The target is an anti-sigma factor antagonist from Leptospira. Its site is a patch of helices and adjoining loops, where exposed leucine, isoleucine and valine side chains lie beside charged and polar ones.

Target sequence: MSGKERVVISLNYEVLNGDHENLRAFLNSHLEGSPSLVVLDLQEVQVLTSIALGALVAFANRLRSQGTRLETVNVSPKLLEIIKIVSLDQTLGIR

The binder is an antibody Fv, starting as: VH: QVQLVQSGAEVKKPGSSVKVSCKASGYTSDIHVDSWVRQAPGQGLEYLGYIFEALGRINYNDKFKGRVTITADKSTSTAYMELSSLRSEDTAVYYCARYDQDEDGSEFAVWGQGTMVTVSS VL: DVVMTQSPLSLPVTLGQPASISCRSSQSLVGTNGVILLYWFQQRPGQSPRRLIYKGSNRSSGVPDRFSGSGSGTDFTLKISRVEAEDVGVYYCMQTYETPHTFGQGTKLEIK

A model of the two together, with the target as the first chain:
């Protein structure tokens, strides 16, 4: 069982609402081990900015182009509504 | 709370186009979806499509294939729906409705007052 | 497209009596994680639609508790426990399971 097969990225407002270049770098830093599965954990947030949501979507698209699986967990009900309304639930791997 | 104010009634000839505006005022979150719905006189509600401005995602009801264009202008907090090649059956009240990421954010919670578009020879 | 079928299309009700409106979808409206993607709207004469019920059974803010939504899968019901004069109007169900979103034909509620 590889210790680098699965990576969990816990997101909070400090990371999500900070400098968006730093958010992008933070997300991408978790890919150094070439994981087969990335899990985004949104337990600590209820809403996103459009910039943060765009960064997560861009990250998801990057993973898909690389063949890396993505799951997103602990999504708040409010945030889940907008994700489903605009059909981003498959893109973000909503679980 | 957000309010949606639409442009005034219009009378159009067949073959022309109409562009209806929907201006948001009051509190508005960074993440919102604007949808368009119409209602012909004495008839039910019919979905036209939506725009998610934050990511530039647009969806159209294929029934209107190529005749509907939905846009938004973030600087004025205004969404637009344009219907081209108008026909008499396009006579209807056109509504905008917004999903906004507030505490109660859920789809179609806020509606504009409607814009009557009359297409007549 | 998902077809939404309402019944009855006309509903005369005695003031103070219950009313029940049925909505049937051509396919299940249960999305991922079990969320029911079914909504109810009220349109009073001369007004814009007003959302009453979201996600099958949740009342919107400011909607009296005499309104309730129920059902799952393909069969849904809006109930008014005691009809009041201000309840006159047309009621629509709507699905958001897929685009284009689609509405039922509407049910016109009248006081007889």
């Amino acid at each position: 069982m590889s210790g680098k097969e699965r990576v969990v990225i816990s997101l909070n407002y400090e990371v999500l609402n900070g400098d968006h270049e730093n958010l992008r770098a933070f997300l991408n830093s978790h890919l150094e081990g070439s994981p087969s599965l990335v899990v985004l954990d949104l337990q600590e947030v209820q809403v996103l900015t459009s910039i943060a949501l765009g960064a997560l979507v861009a990250f998801a698209n990057r993973l898909r182009s690389q063949g890396t699986r993505l799951e997103t967990v602990n999504v708040s009900p409010k945030l889940l509504e907008i994700i489903k309304i605009v059909s981003l639930d498959q893109t973000l791997g909503i679980r | 709370q957000v309010q949606l104010v639409q442009s005034g009634a219009e009378v159009k000839k067949p073959g022309s186009s109409v562009k209806v505006s929907c201006k948001a005022s009051g509190y508005t979150s960074d993440i919102h979806v604007d949808s368009w719905v119409r209602q012909a006189p004495g008839q039910g509600l019919e979905y036209l499509g939506y725009i998610f401005e934050a990511l530039g995602r647009i969806n159209y009801n294929d029934k209107f294939k190529g005749r509907v264009t939905i846009t938004a202008d973030k600087s004025t907090s205004t969404a637009y729906m344009e219907l081209s090649s108008l026909r008499s059956e396009d006579t209807a009240v056109y509504y905008c409705a917004r999903y906004d990421q507030d505490e109660d954010g859920s789809e179609f919670a806020v509606w504009g007052q409607g814009t009557m578009v009359t297409v007549s020879s | 497209d998902v077809v939404m079928t309402q019944s009855p299309l006309s509903l005369p009700v005695t003031l103070g009596q219950p009313a029940s409106i049925s909505c049937r979808s051509s396919q299940s409206l249960v999305g991922t994680n079990g969320v029911i993607l079914l909504y109810w709207f009220q349109q009073r004469p001369g007004q814009s639609p007003r959302r009453l019920i979201y996600k099958g059974s949740n009342r919107s803010s400011g909607v009296p508790d005499r309104f309730s939504g129920s059902g799952s899968g393909t069969d849904f019901t809006l109930k008014i426990s005691r009809v009041e004069a201000e309840d006159v109007g047309v009621y629509y169900c709507m699905q958001t399971y897929e685009t284009p979103h689609t509405f039922g034909q509407g049910t016109k509620l009248e006081i007889k």

All structures and outcomes here are computed predictions, and real binding may differ. H: and L: mark the binder's heavy and light chains, each numbered sequentially, and residues without a prefix belong to the target.

At the start, H:D30 hydrogen-bonds to S50, while H:I31, H:V33, H:Y50, H:F52 and H:Y99 cover the hydrophobic surface of L53, I82, I85 and V86. L:K55 forms a salt bridge with E81.

The mutant combining H:S106->G in CDR-H3 with L:T32->V in CDR-L1 shows a large predicted gain in affinity. L:T32 only grazes K84, whereas the valine rests against R95, and neighbouring L:N33 gains hydrogen bonds to the backbone of V75 and S76. H:S106 has no stable contact, and the glycine just brushes E81. A better-seated CDR-L1 may explain the gain, though neither replacement is tested alone. Both are carried forward in the current lead.

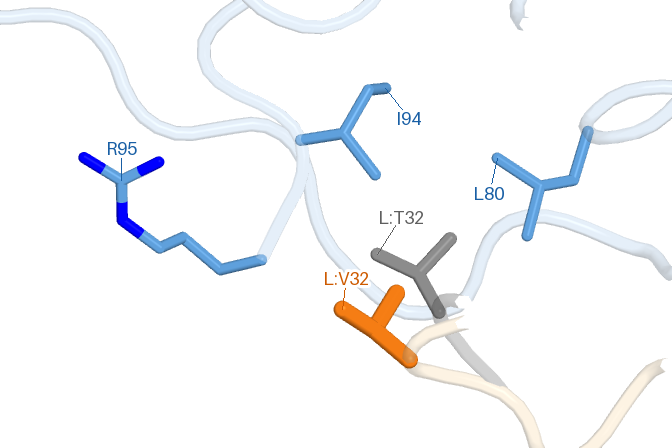
L:T32->V near L80, I94 and R95, with the old binder laid onto the new pose, the old side chain gray, the new one orange and target residues blue. These views use one predicted model apiece and draw its polar contacts as dashes; the text goes by what most predictions agree on, which may be fewer bonds.

Predicted affinity after H:D30->Y in CDR-H1 is greatly reduced. The aspartate hydrogen-bonds to both the backbone and side chain of S50, a job well suited to a compact carboxylate. With tyrosine, the binder cannot be placed reliably, perhaps because the bulky ring cannot reproduce that geometry.

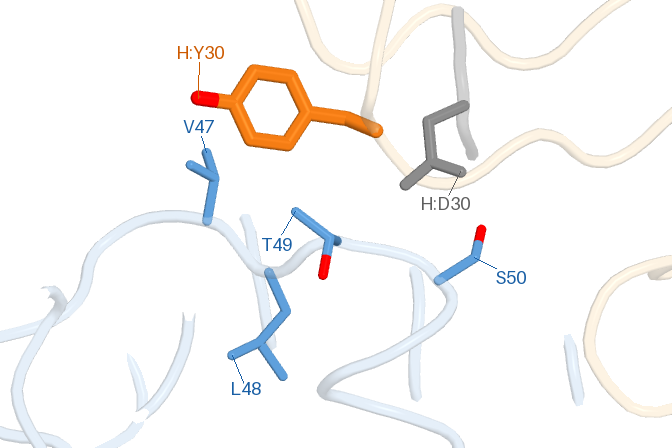
H:D30->Y beside V47, L48, T49 and S50.

In modelled binding, H:E107->R in CDR-H3 with L:V32->A is a large step backward from the current lead. Arginine lies against I85 as the glutamate does, but the shorter alanine gives up R95 and only skims L80 and K84. L:N33 also loses its bond to S76. A looser CDR-L1 could be responsible, as could the arginine's greater size and opposite charge.

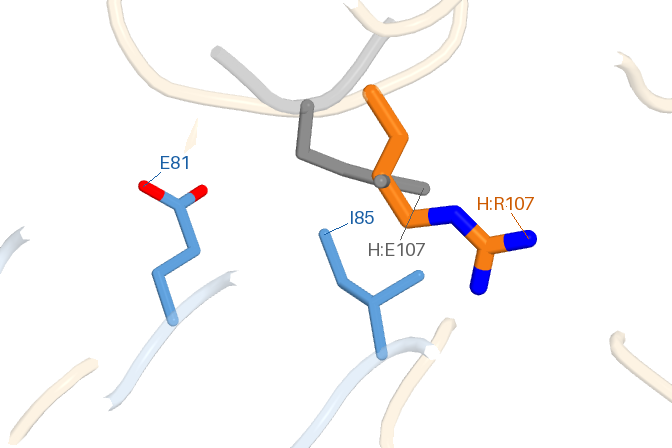
H:E107->R beside E81 and I85.

Pairing H:Y99->F in CDR-H3 with L:N33->G brings a loss in computed affinity. Phenylalanine keeps the ring's contacts with E81, I82 and I85. Glycine, however, forfeits the asparagine's hydrogen bonds to V75 and S76 and its contact with L80, while L:V35 leaves P77 and L:L37 leaves E81. This points toward the light-chain replacement without isolating it.

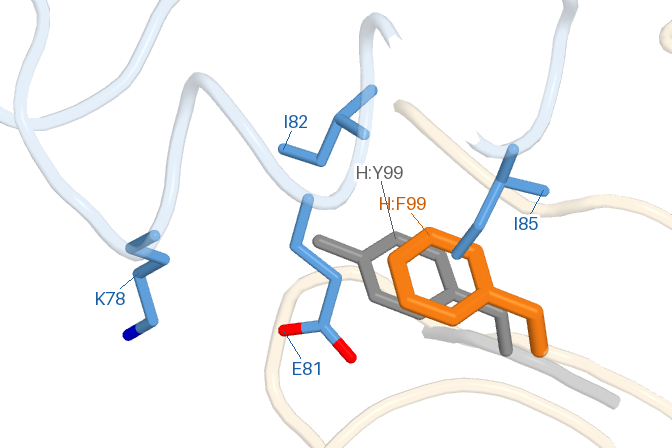
H:Y99->F among K78, E81, I82 and I85.

After H:A54->L in CDR-H2 and H:E107->W, expected affinity falls sharply. In the current lead, the alanine sits just within reach of S50 and the glutamate leans on I85. The mutant has no trustworthy bound structure. Both replacements add bulk, so crowding at either position is plausible.

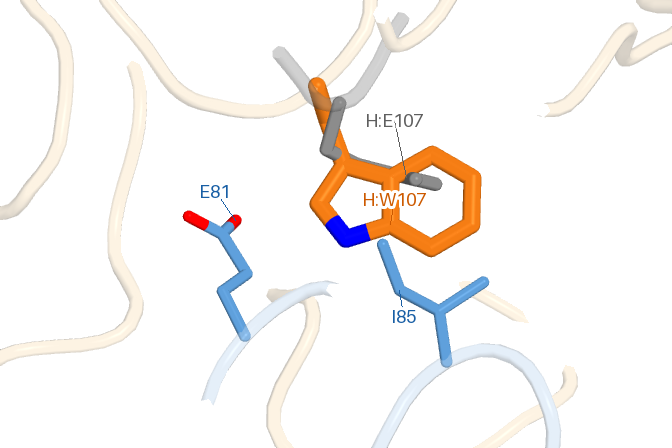
H:E107->W beside E81 and I85.

For predicted binding, H:G105->L in CDR-H3 is an improvement over the current lead. The glycine lightly touches E81, and the leucine makes no lasting contact. Nearby H:E103 now meets K78 but also approaches the like-charged E81, while H:V33 loses I85 and H:Y99 loses E81. These contacts do not explain the gain, although replacing a flexible glycine might steady the loop. The leucine is kept.

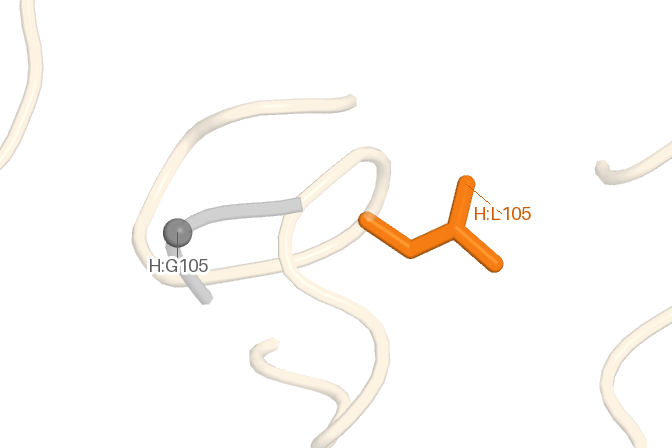
H:G105->L, with the old binder laid onto the new pose and no target residue close enough to draw.

The mutant H:D30->S shows a large loss in modelled affinity. Both kinds of hydrogen bond to S50 disappear, leaving only faint contact with T49 and S50. Being small and polar seems insufficient here, since serine lacks the reach and the paired acceptor oxygens of aspartate.

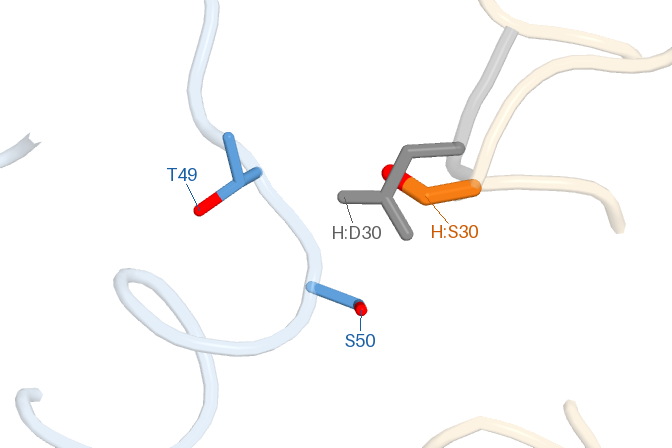
H:D30->S beside T49 and S50.

Computed affinity after H:I31->M in CDR-H1 and H:L55->N in CDR-H2 is much lower. Methionine retains the isoleucine's contacts with T49, S50 and I82 and adds L53. The leucine covers S50, L53 and G54, but the polar asparagine leaves them and merely grazes L88. Uncovering that largely nonpolar patch is a likely cost, though the replacements are not separated and light-chain contacts with S76 and K84 are lost too.

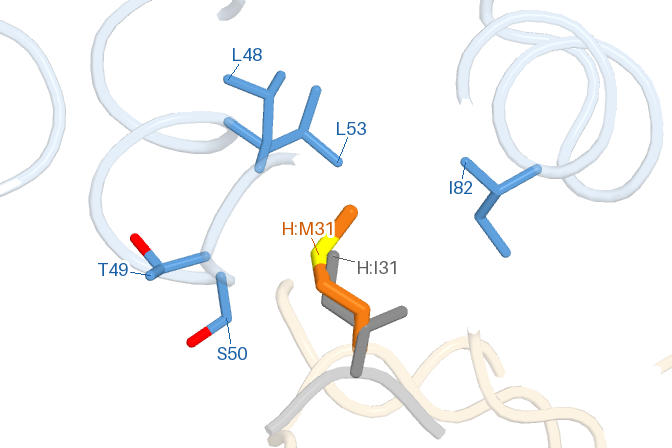
H:I31->M among L48, T49, S50, L53 and I82.

In predicted binding, H:Q101->E in CDR-H3 falls far behind the current lead. Its backbone bond to K78 survives, but the bond to the backbone of L48 goes. Glutamine's amide can donate a hydrogen bond to a carbonyl and the similarly shaped glutamate cannot, which probably accounts for the difference.

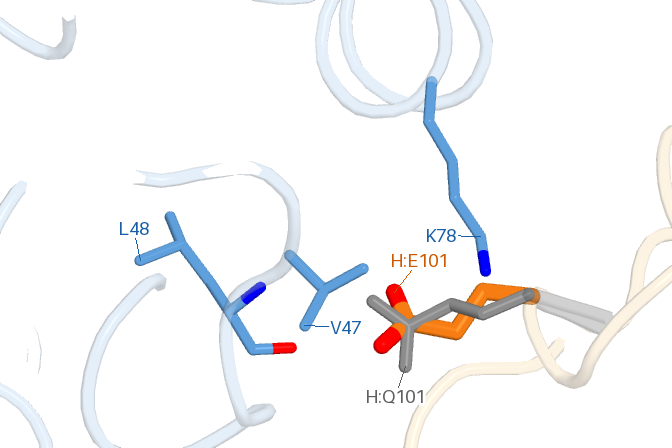
H:Q101->E near V47, L48 and K78.

With L:Y97->G in CDR-L3, the prediction is a large loss in affinity. The tyrosine lies against K84 and also hydrogen-bonds to it through its own backbone. Glycine holds neither contact, and L:N33, L:L37 and L:T99 let go of S76, E81 and S87, respectively. The ring may both cover the lysine's hydrocarbon stem and help position the light chain.

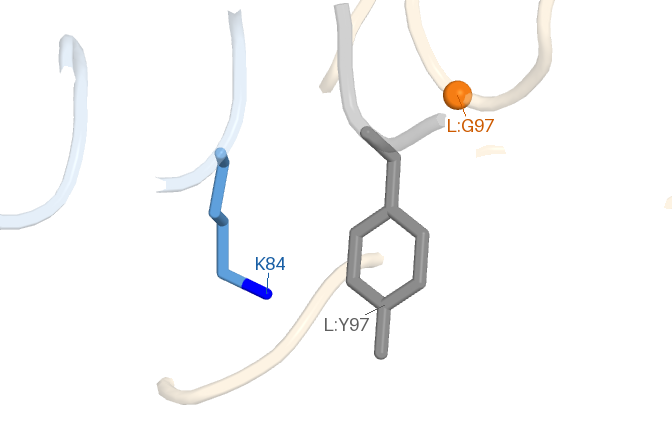
L:Y97->G beside K84.

Expected affinity after H:D30->W drops steeply. The aspartate that bonds to S50 gives way to a large indole, and no dependable pose emerges. Together with tyrosine and serine, this suggests a need for aspartate's particular hydrogen bonding, since bulk alone cannot explain all three.

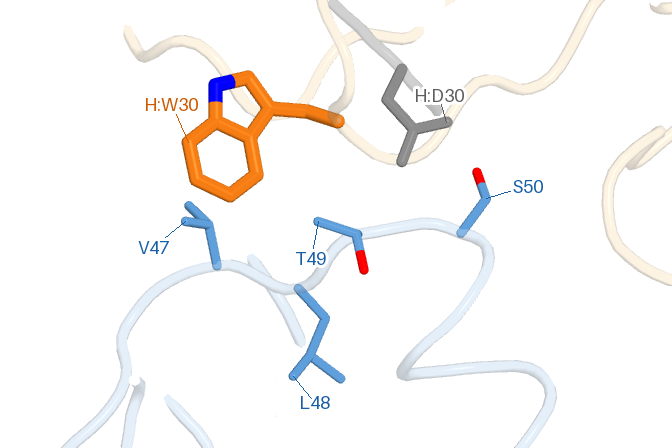
H:D30->W beside V47, L48, T49 and S50.

In computed binding, H:E107->A is a step up from the current lead. The glutamate contacts I85, whereas alanine settles against E81. H:Y99 regains E81, and H:E103 moves away from both E81 and K78. Removing negative charge near E81 without adding bulk may be what helps, which would also fit the poorer mutants containing arginine or tryptophan here. The alanine is carried forward.

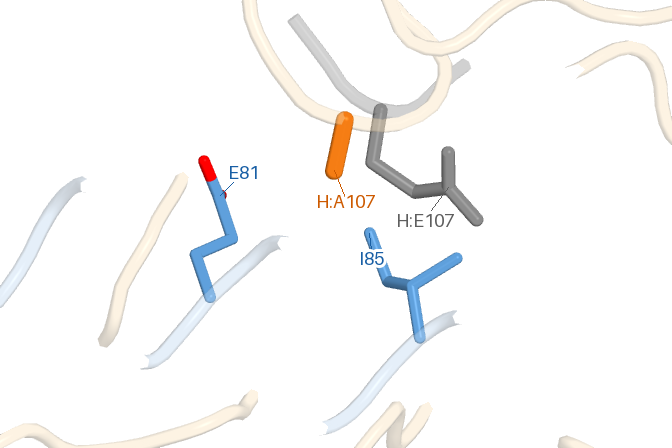
H:E107->A beside E81 and I85.

Combining H:F52->Q in CDR-H2 with H:A107->H gives a large predicted loss in affinity. In the current lead, the phenylalanine covers L53 and V86 and the alanine fits against E81. The mutant's placement is too uncertain to read contacts from. A polar amide may suit that hydrophobic surface poorly, and histidine may crowd the space the alanine occupies.

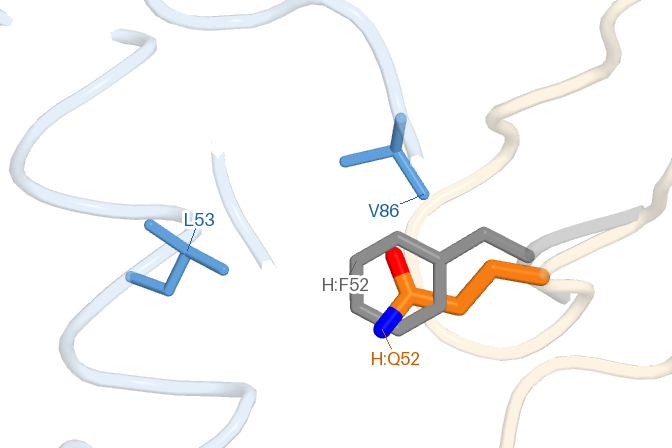
H:F52->Q near L53 and V86, with the mutant laid onto the earlier design's pose.

Modelled affinity after L:T96->I in CDR-L3 is essentially unchanged. Threonine contacts I85, and isoleucine extends this to E81 and K84. Elsewhere, H:V33 and H:A107 reach I85, but H:R57 loses its bond to S87 and L:N33 loses S76 and L80. The added packing may simply offset those losses, and the current lead keeps threonine.

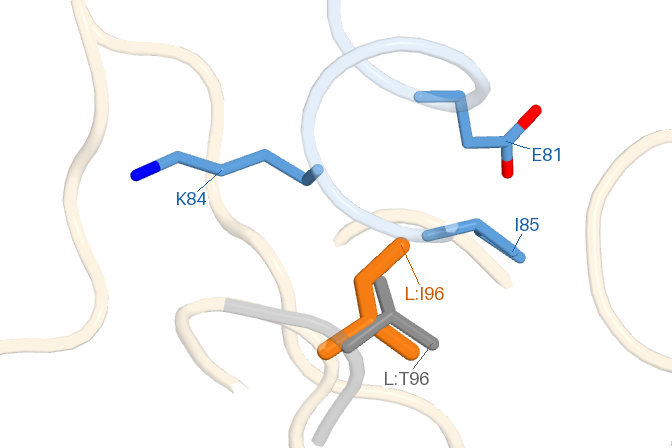
L:T96->I among E81, K84 and I85.

For expected binding, H:Y50->I in CDR-H2 with L:T96->E is a major setback relative to the current lead. The tyrosine rests on V86 and hydrogen-bonds to its backbone, while the threonine lies against I85. No reliable complex is predicted for the mutant. Isoleucine lacks the tyrosine's hydroxyl, and glutamate would bring negative charge near I85 and E81, so either could contribute.

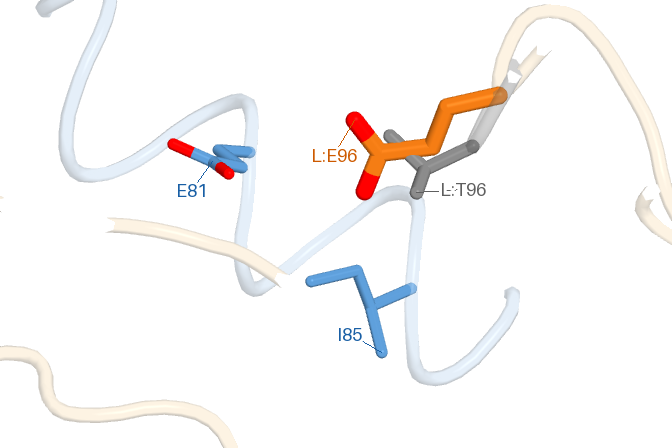
L:T96->E beside E81 and I85.

The best design overall carries H:G105->L, H:S106->G, H:E107->A and L:T32->V. It is predicted to bind far better than the start, with a confidently modelled interface.

Final sequence: VH: QVQLVQSGAEVKKPGSSVKVSCKASGYTSDIHVDSWVRQAPGQGLEYLGYIFEALGRINYNDKFKGRVTITADKSTSTAYMELSSLRSEDTAVYYCARYDQDEDLGAFAVWGQGTMVTVSS VL: DVVMTQSPLSLPVTLGQPASISCRSSQSLVGVNGVILLYWFQQRPGQSPRRLIYKGSNRSSGVPDRFSGSGSGTDFTLKISRVEAEDVGVYYCMQTYETPHTFGQGTKLEIK

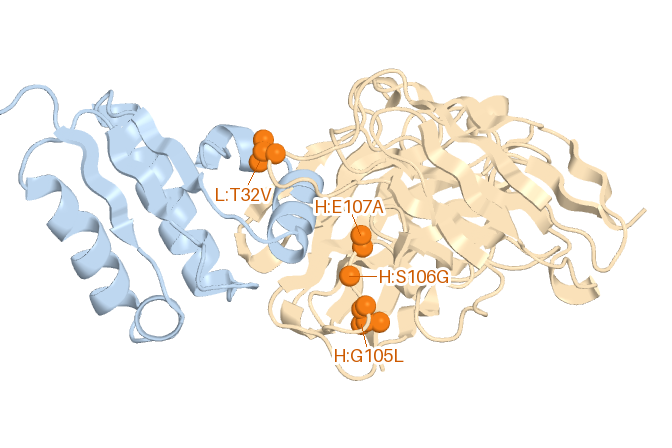
The whole final complex, with the target pale blue, the binder pale orange and the side chains that differ from the start as orange spheres.

The predictions favor a binder that covers L53, I82, I85 and V86 with aromatic and aliphatic side chains, here H:I31, H:V33, H:Y50, H:F52, H:L55 and H:Y99, although none of these is tested alone. The clearest individual preferences lie around that patch: aspartate at H:30 to bond with S50, glutamine at H:101 to bond with the backbone of L48, and tyrosine rather than glycine at L:97 against K84. In CDR-L1, the favored arrangement has valine at L:32 against R95 and asparagine at L:33 bonding to the backbone of V75 and S76.

In CDR-H3, the predictions prefer a small, neutral residue at H:107 beside E81 and, for less evident reasons, leucine over glycine at H:105. Glycine at H:106 has support only as part of a pair, and L:96 accepts threonine or isoleucine. The changes to avoid are those that break hydrogen bonds to the target's backbone at S50 or L48 or strip the ring from K84. More tentatively, the predictions disfavor polar amides at H:52 and H:55, bulk at H:54 and H:107, and added negative charge near E81.